Client: The target is an ArsR family transcriptional regulator from the Bacillus cereus group, possibly just one domain of it.
Target sequence: MSKNFNINLDKYEQSADILSVLGNSTRLYVVHMLINKGPLNVSELWKTMELPQSTVSQHLLKLKMFKLVSWERKANEIYYRVDDPTVIKVIKTLEL
Starting binder, a 91-residue minibinder: SPPELERFIQQFLQRIEDYFFGGNDDAAAEIAALIEQLDAEQRRQFRAALAVGFDAMDEAQDEFQEQGEASPEQLYQIFRQAFLAEFRRSQ

A model of the two together, with the target as the first chain:
Amino acid sequence: MSKNFNINLDKYEQSADILSVLGNSTRLYVVHMLINKGPLNVSELWKTMELPQSTVSQHLLKLKMFKLVSWERKANEIYYRVDDPTVIKVIKTLEL
Amino acid sequence: SPPELERFIQQFLQRIEDYFFGGNDDAAAEIAALIEQLDAEQRRQFRAALAVGFDAMDEAQDEFQEQGEASPEQLYQIFRQAFLAEFRRSQ
């Protein structure tokens, strides 16, 4: 039964993850801001969004774990940006 | 092996806890390095469990916003419980 199953579920799982992670207003806002104004560090994000630091950090963690954002250390701070072309296209399509 | 995988899960959960309570933004890079040690099937199961854990947190946070903001500890425990249940179920 399952042994002849050859649909590439991994391909669908990645795309489904992107859509699921973006299906939250706060994370959508974070991603949109990083595309338009990034790279940004966490202080710039939570101050601009006027949200608690812990809330922004929580959403950033999910974005990092599902690879929707990239980050790099510059001196003693971490800066976030969006490199994934699929994520960028999705955000542009939404015309936010 | 189950004992090695259980040790991996405890290391992962420690890094998540460090992120939520210790303010250690570098914990995310350490988590990514740990995930790279998994084979493809383990990585798929792990990512599925991550999705379940974070979805449980999102749902809880939406509910708490009507009554006040959930504490980082409440959110971490909700994540941990949902993640472990899903990951262990997939084994």
């Amino acid at each position: 039964m399952s042994k002849n199953f050859n649909i590439n579920l991994d391909k669908y799982e990645q795309s489904a993850d992107i859509l699921s992670v973006l299906g939250n207003s706060t994370r959508l806002y974070v991603v949109h801001m990083l595309i338009n104004k990034g790279p940004l560090n966490v202080s710039e994000l939570w101050k601009t969004m006027e949200l608690p630091q812990s809330t922004v950090s929580q959403h950033l963690l999910k974005l990092k774990m599902f690879k929707l954002v990239s980050w790099e250390r510059k001196a003693n701070e971490i800066y976030y940006r969006v490199d994934d072309p699929t994520v960028i296209k999705v955000i542009k399509t939404l015309e936010l | 092996s189950p004992p090695e995988l259980e040790r991996f899960i405890q290391q992962f959960l420690q890094r998540i806890e460090d992120y939520f309570f210790g303010g250690n933004d570098d914990a995310a890079a350490e988590i990514a390095a740990l995930i790279e040690q998994l084979d493809a099937e383990q990585r798929r199961q792990f990512r599925a469990a991550l999705a379940v854990g974070f979805d449980a947190m999102d749902e809880a946070q939406d509910e708490f916003q009507e009554q006040g903001e959930a504490s980082p500890e409440q959110l971490y425990q909700i994540f941990r419980q949902a993640f472990l249940a899903e990951f262990r179920r997939s084994q």
All structures and outcomes discussed here are computed predictions; no assay has tested any of them.

Client: The first candidate carries two substitutions in helix 3: valine in place of Arg47, which forms a salt bridge with the target's Asp17, and arginine in place of Phe54, which packs against the target's Leu61, Lys62, Met65 and Phe66. Where does it stand relative to the template for binding the target?

Consultant: Far behind it, by prediction, so the template stays. The model finds no trustworthy placement for either new residue. Arg54 probably puts a charge where the target offers mostly greasy surface, but the pair was tried together, so the blame can't be divided.

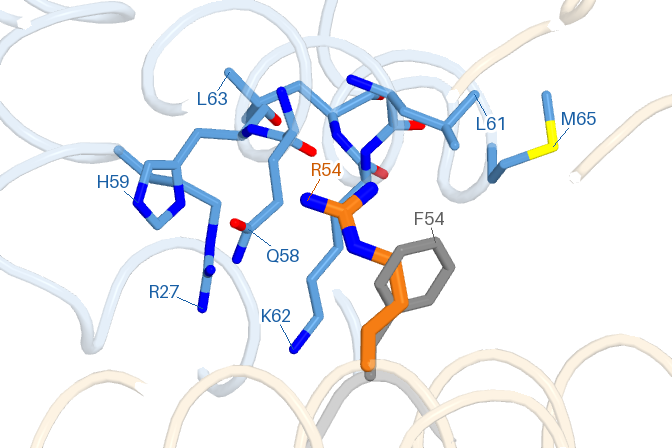
Arginine (orange) in place of Phe54 (gray), laid onto the earlier design's pose, with target residues including Leu61, Lys62 and Met65 in blue. Here and below, any dashes link polar atoms that lie close in one sampled model; the discussion ignores those that don't recur across predictions.

Client: Next, lysine in place of Tyr19 and tryptophan in place of Phe54. Tyr19, in helix 1, hydrogen-bonds to the backbone of the target's Ser57 and packs on Ser57 and Leu61. Phe54 has the contacts you just heard. Positive, negative or null for affinity?

Consultant: Strongly negative, most likely, and the template is kept. Again there is no reliable pose. Trp54 is still aromatic but larger than phenylalanine, so it may not fit the same space. Lys19 could equally be at fault.

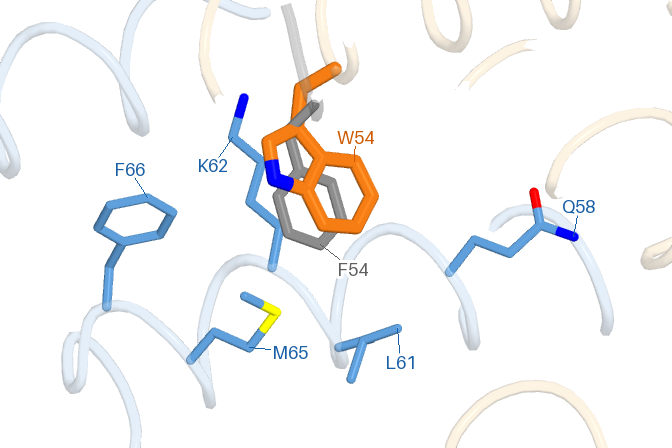
Tryptophan in place of Phe54, with the target's Gln58, Leu61, Lys62, Met65 and Phe66.

Client: Now a single substitution: leucine in place of Asp25, a loop residue that packs on the target's Ile78. Does it make the binder bind better?

Consultant: No, predicted binding stays about the same, and the template is unchanged. Leu25 still packs on Ile78. Nearby, Ala28 gains the target's Trp71 and Asp58 gains a hydrogen bond to Gln58, while Phe20 loses Gln58. A plausible reading is that these shifts cancel out.

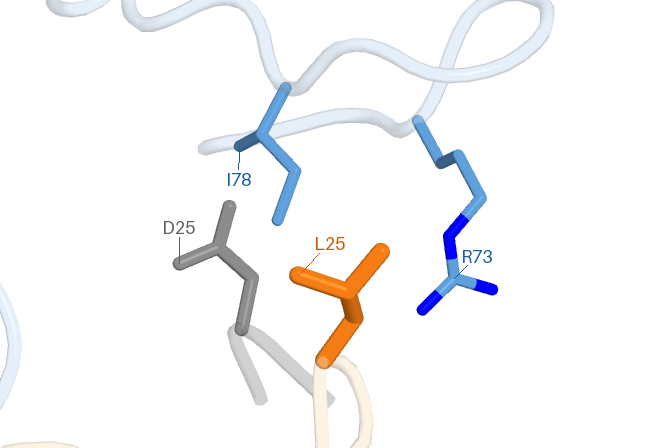
Leucine in place of Asp25, with the old binder laid onto the new pose and the target's Arg73 and Ile78 drawn.

Client: The next candidate has isoleucine in place of Phe8, a helix 1 residue with no steady target contact, and proline in place of Glu69, a loop residue only grazing the target's Pro52 and Ser54. What's the verdict?

Consultant: Indifferent: no real change is predicted, and the template stays. Pro69 does pack on Pro52, and Leu75 picks up the target's Gln58, but Phe20 lets go of that same glutamine. Ile8 still touches nothing steadily.

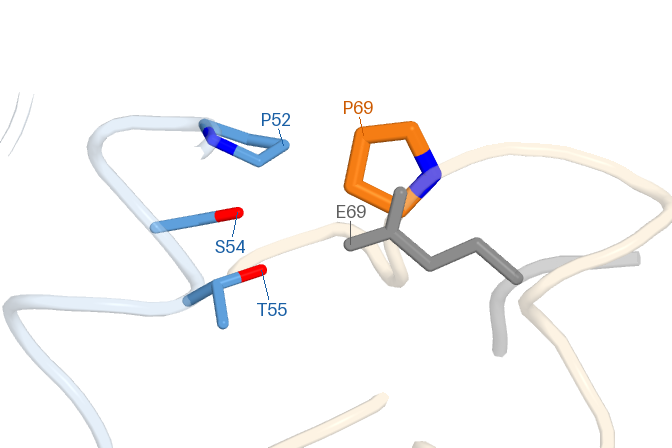
Proline in place of Glu69, with the target's Pro52, Ser54 and Thr55.

Client: Take glycine in place of Asp55, the helix 3 residue that forms a salt bridge with the target's Lys62. Ahead of the template, behind it or level?

Consultant: Level, by prediction, so the template stands. Gly55 hardly meets Lys62, and the salt bridge is gone. The loss may be affordable because the binder's Asp58 also pairs with Lys62 in the template.

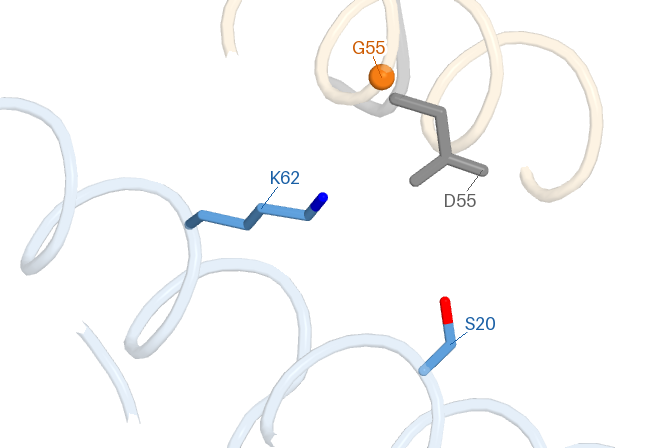
Glycine in place of Asp55, with the target's Ser20 and Lys62.

Client: Then glutamine in place of Arg44, which makes only slight contact with the target's Asp10 and Glu13, together with tyrosine in place of Phe54 and its packing on Leu61, Lys62, Met65 and Phe66. How do you rate the pair?

Consultant: Strongly negative, most likely; the template is retained. No dependable pose emerges. Tyrosine differs from phenylalanine only by a hydroxyl, and burying that polar group against greasy residues could be costly. Still, Gln44 came along, so this is a suspicion.

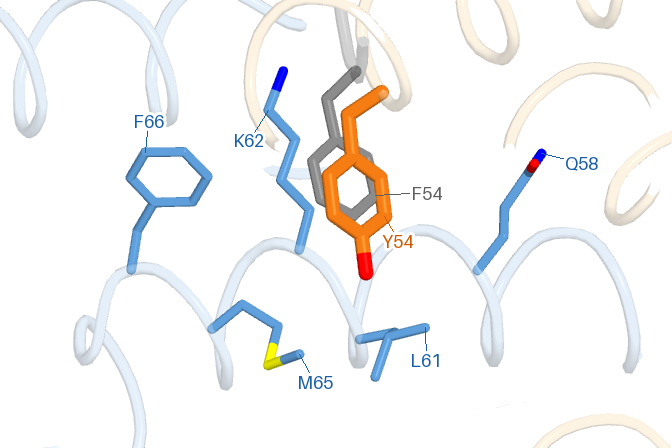
Tyrosine in place of Phe54, with the target's Gln58, Leu61, Lys62, Met65 and Phe66.

Client: Valine in place of Asp26 is next. Asp26 opens helix 2's share of the contacts with a salt bridge to the target's Arg73. Does the swap improve binding?

Consultant: No, it is predicted to stay about level, and the template remains. Val26 gives up the charge pairing but packs on Arg73 instead, which may make up for it.

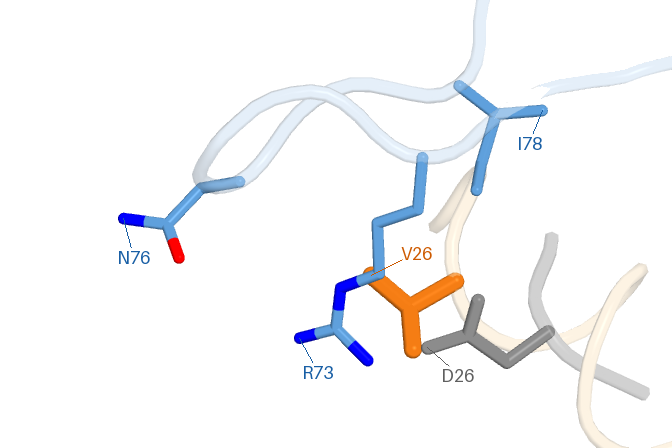
Valine in place of Asp26, with the target's Arg73, Asn76 and Ile78.

Client: What about alanine in place of Gly23, a loop residue with no steady target contact?

Consultant: Favorable: stronger binding is predicted, and this design becomes the template. Ala23 doesn't touch the target either. Elsewhere, Ala28 now packs on the target's Trp71 and Leu75 on Gln58. Alanine is less flexible than glycine, so it may steady the loop, but the contacts alone don't prove that.

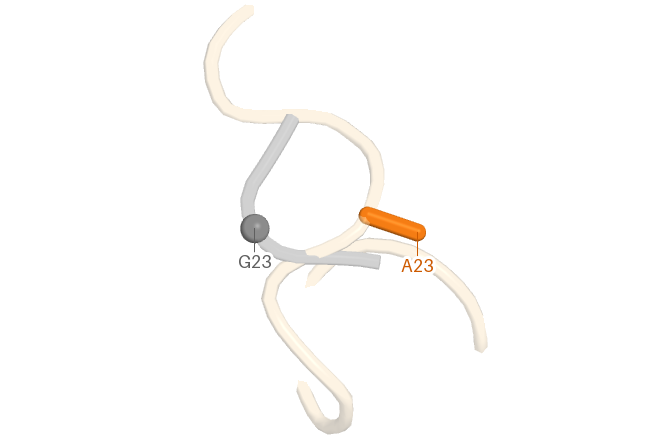
Alanine in place of Gly23, with the old binder laid onto the new pose and no target residue close enough to be drawn.

Client: On that new template, threonine in place of Ala28, in helix 2, which packs on the target's Lys64 and Trp71. Where does it stand?

Consultant: Level with the template, by prediction, so nothing is carried forward. Thr28 keeps Lys64 but loses Trp71. Ile16 gains the target's Leu61, while Met57 loses Gln58. Gains and losses seem to balance.

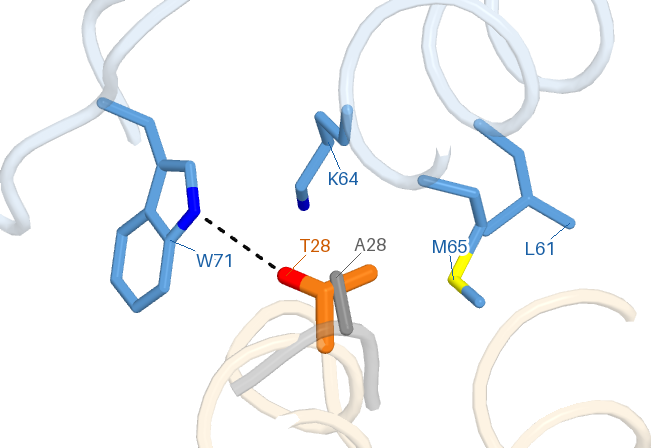
Threonine in place of Ala28, with the target's Leu61, Lys64, Met65 and Trp71.

Client: Next, methionine in place of Asp26, with its salt bridge to Arg73, and phenylalanine in place of Leu75, a helix 4 residue packing on the target's Gln58. Positive, negative or null?

Consultant: Negative, most likely, and the template holds. Met26 only skims Arg73 and Ile78, while Phe75 still packs on Gln58. Asp25 gains a hydrogen bond to the target's Tyr80, but Ala28 loses Trp71. Losing the charge at 26 can't be the whole story, since valine there cost nothing in the earlier template.

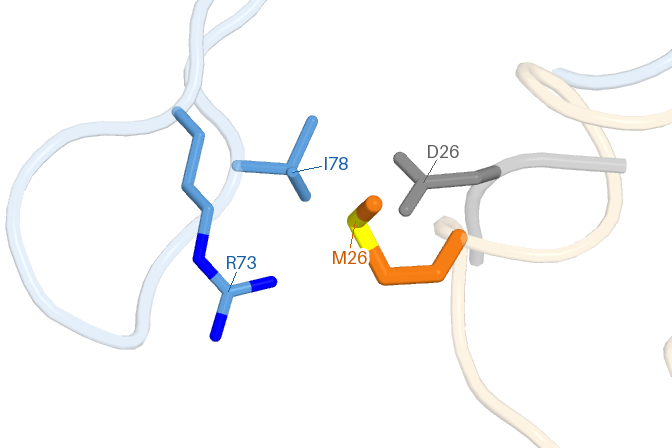
Methionine in place of Asp26, with the target's Arg73 and Ile78.

Client: Arginine in place of the same Asp26, plus methionine in place of Glu69, which now packs on the target's Pro52 and hydrogen-bonds to Ser54. Does the binder do better?

Consultant: No, it is predicted to bind far worse, and the template stays. Neither residue settles into a believable pose. Arg26 would bring a positive charge towards the target's positive Arg73, a likely source of repulsion, though Met69's share is unknown.

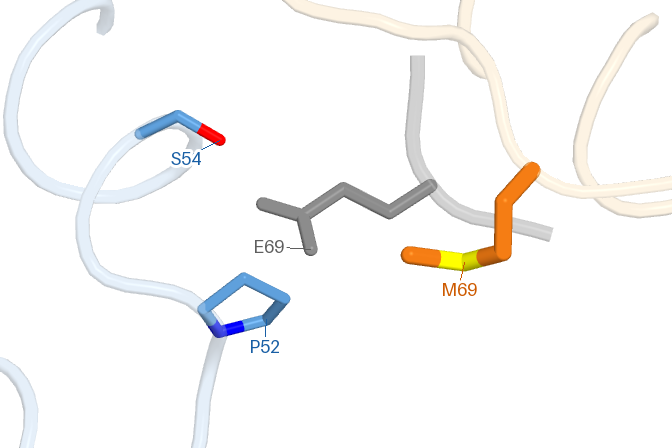
Methionine in place of Glu69, with the target's Pro52 and Ser54.

Client: Phenylalanine in place of Asp55, the partner of the target's Lys62. The verdict?

Consultant: Unfavorable: much weaker binding is predicted, and the template is kept. The pose can't be trusted. Since glycine also gave up the salt bridge at no predicted cost, the likelier problem is the bulky, greasy ring itself.

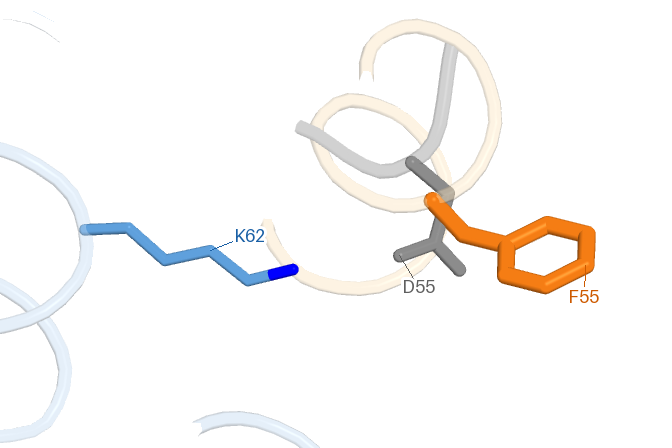
Phenylalanine in place of Asp55, with the target's Lys62.

Client: Back to Ala28, packing on Lys64 and Trp71: isoleucine takes its place. Ahead, behind or level?

Consultant: Behind, by prediction, so the template stands. Ile28 reaches the target's Leu61 and keeps Trp71 but drops Lys64. Asp25 gains a salt bridge with Lys64, and Gln61 a hydrogen bond to Gln58. More contacts don't help here; perhaps isoleucine is simply too large for the spot.

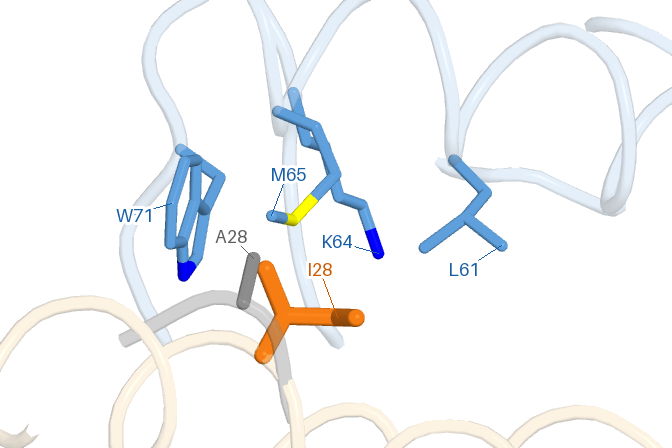
Isoleucine in place of Ala28, with the target's Leu61, Lys64, Met65 and Trp71.

Client: Now proline in place of Arg47, which forms salt bridges with the target's Glu13 and Asp17, and aspartate in place of Glu69, with its Pro52 packing and Ser54 hydrogen bond. Your rating?

Consultant: Negative, most likely; the template remains. Pro47 loses both salt bridges and just brushes Phe66. Asp69 keeps Pro52 but not the hydrogen bond. Proline also tends to disrupt helices, a probable handicap in helix 3, but the two effects aren't separated.

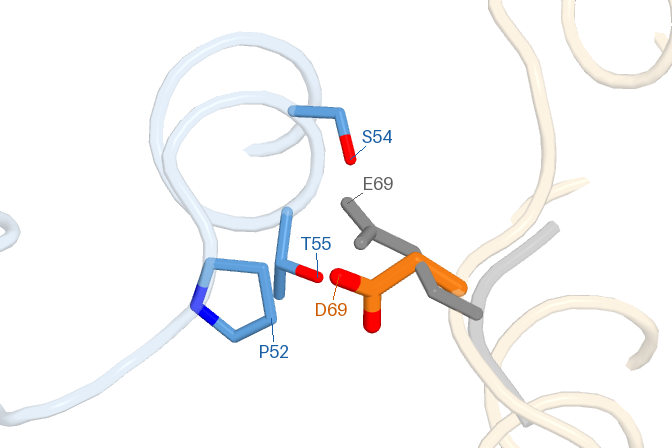
Aspartate in place of Glu69, with the target's Pro52, Ser54 and Thr55.

Client: Four substitutions at once: leucine in place of Phe20, which packs on the target's Leu61; glutamate in place of Asp25, which packs on Ile78 and hydrogen-bonds to Lys64 through its backbone; aspartate in place of Ala32, which has no steady contact; and asparagine in place of Gln61, which lightly touches Thr55 and Gln58. Does binding improve?

Consultant: Yes, predicted binding goes up by a large margin, and this becomes the template. Leu20 packs on Gln58 and Leu61. Asp32 forms a salt bridge with the target's Lys64 and a hydrogen bond to Trp71, and Asn61 hydrogen-bonds to Gln58. Glu25 packs on Glu77 and Ile78, though its charge sits near Glu77's like charge. Around them, Ile16 gains Leu61, Ala29 gains Trp71 as Ala28 loses it, and Tyr19 trades Ser57's backbone for a hydrogen bond to Tyr80. The new polar links probably help, but no single substitution can claim the gain.

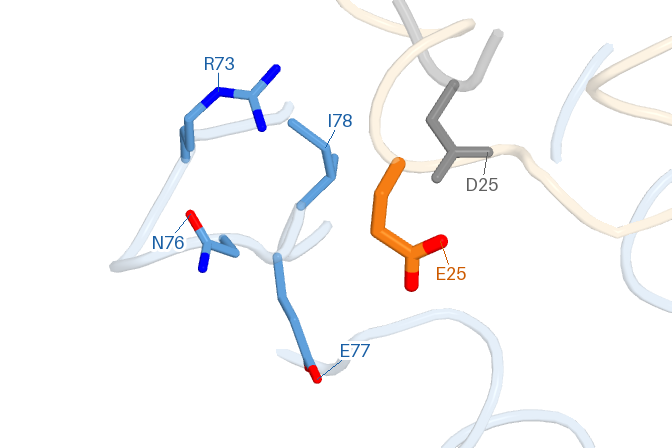
Glutamate in place of Asp25, with the target's Arg73, Asn76, Glu77 and Ile78.

Client: On this template, serine alone in place of Phe54, which still packs on Leu61, Lys62, Met65 and Phe66. The verdict?

Consultant: Unfavorable: far weaker binding is predicted, and the template stays. Ser54 packs on and hydrogen-bonds to Lys62, but contact with Leu61, Met65 and Phe66 disappears. Small and polar, serine likely can't replace that greasy packing.

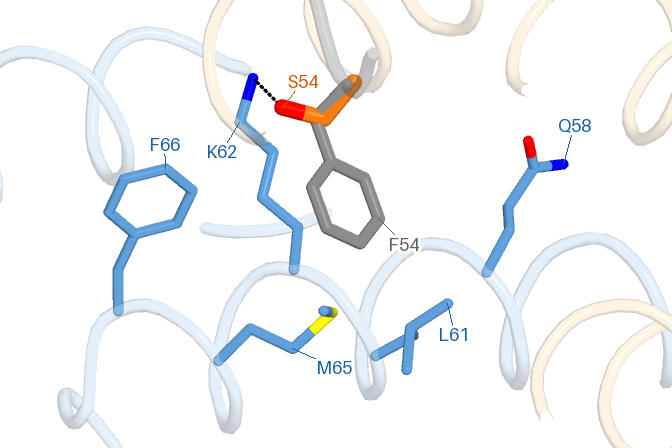
Serine in place of Phe54, with the target's Gln58, Leu61, Lys62, Met65 and Phe66.

Client: Isoleucine in place of Phe12, a helix 1 residue just grazing the target's Met65, and tryptophan in place of Leu50, a helix 3 residue packing on Met65. Where does this land?

Consultant: Far behind the template, by prediction, so the template is kept. Trp50 packs on Leu61, Met65 and Phe66, and Ile35 gains Met65. But Phe54 loses Met65 and Phe66, Asn61 loses its hydrogen bond to Gln58, and Ile12 has no steady contact. The large Trp50 may be crowding Phe54, though Ile12 could contribute.

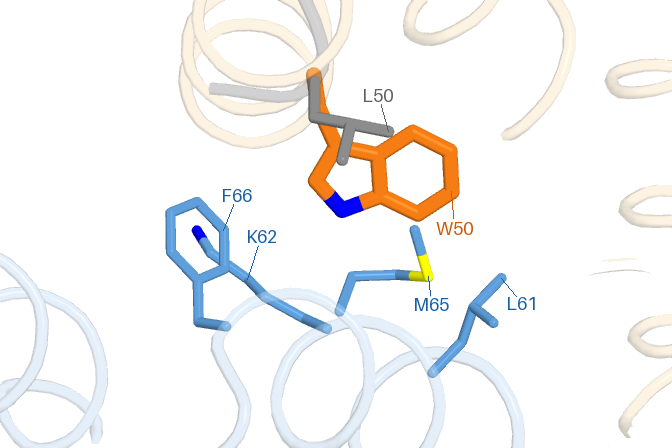
Tryptophan in place of Leu50, with the target's Leu61, Lys62, Met65 and Phe66.

Client: Phenylalanine in place of Tyr19, which packs on the target's Ser57, Leu61 and Tyr80 and hydrogen-bonds to Tyr80, with leucine in place of Ala70, a loop residue scarcely meeting Ser54. Positive, negative or null?

Consultant: Positive, most likely, and this design becomes the template. Phe19 loses the hydrogen bond but adds Leu60 to its packing. Leu70 still scarcely meets Ser54. Ala28 gains Tyr80, while Arg47 no longer packs on Phe66. A purely greasy ring may suit this patch better, but Leu70's part is unresolved.

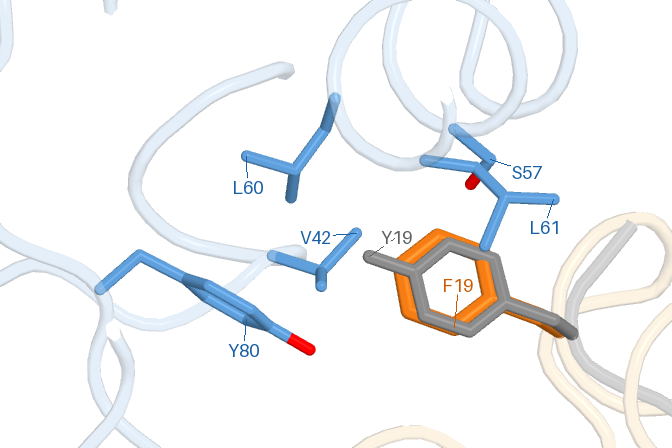
Phenylalanine in place of Tyr19, with the target's Val42, Ser57, Leu60, Leu61 and Tyr80.

Client: Which design is best overall, and what does this target want from a binder?

Consultant: The last one, predicted to bind far better than the start.
Final binder sequence: SPPELERFIQQFLQRIEDFLFGANEDAAAEIDALIEQLDAEQRRQFRAALAVGFDAMDEANDEFQEQGELSPEQLYQIFRQAFLAEFRRSQ

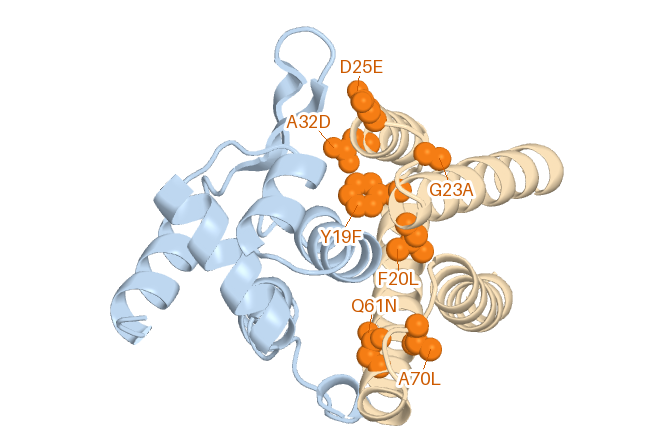
The whole final complex, with the target in pale blue, the binder in pale orange and the side chains that differ from the start as orange spheres.

Consultant: The predictions favor a greasy core ringed by charge. Phe54 is its center, packing on the target's Leu61, Lys62, Met65 and Phe66. Serine alone is predicted to be very costly there, and the arginine, tryptophan and tyrosine candidates also fell far back, each with a second substitution. Leu50 supports it on Met65, and tryptophan there is suspect. In helix 1, Phe19 and Leu20 supply greasy packing around Leu61.

At the rim, acids suit the target's basic residues: Asp58 faces Arg27 and Lys62, Asp32 faces Lys64, and Asp26 faces Arg73. Arg47 answers the target's Asp17. Not every salt bridge is essential, since Asp55 tolerates glycine and Asp26 tolerated valine, but avoid a bulky ring at 55 and be wary of arginine at 26. Asn61 offers a polar link to Gln58.

Keep position 28 small: alanine or threonine, not isoleucine. Alanine suits position 23 better than glycine, even without touching the target. Treat proline at 47 with caution, and treat the benefits of Phe19, Leu20, Glu25, Asp32, Asn61 and Leu70 as shared, because none was tested alone.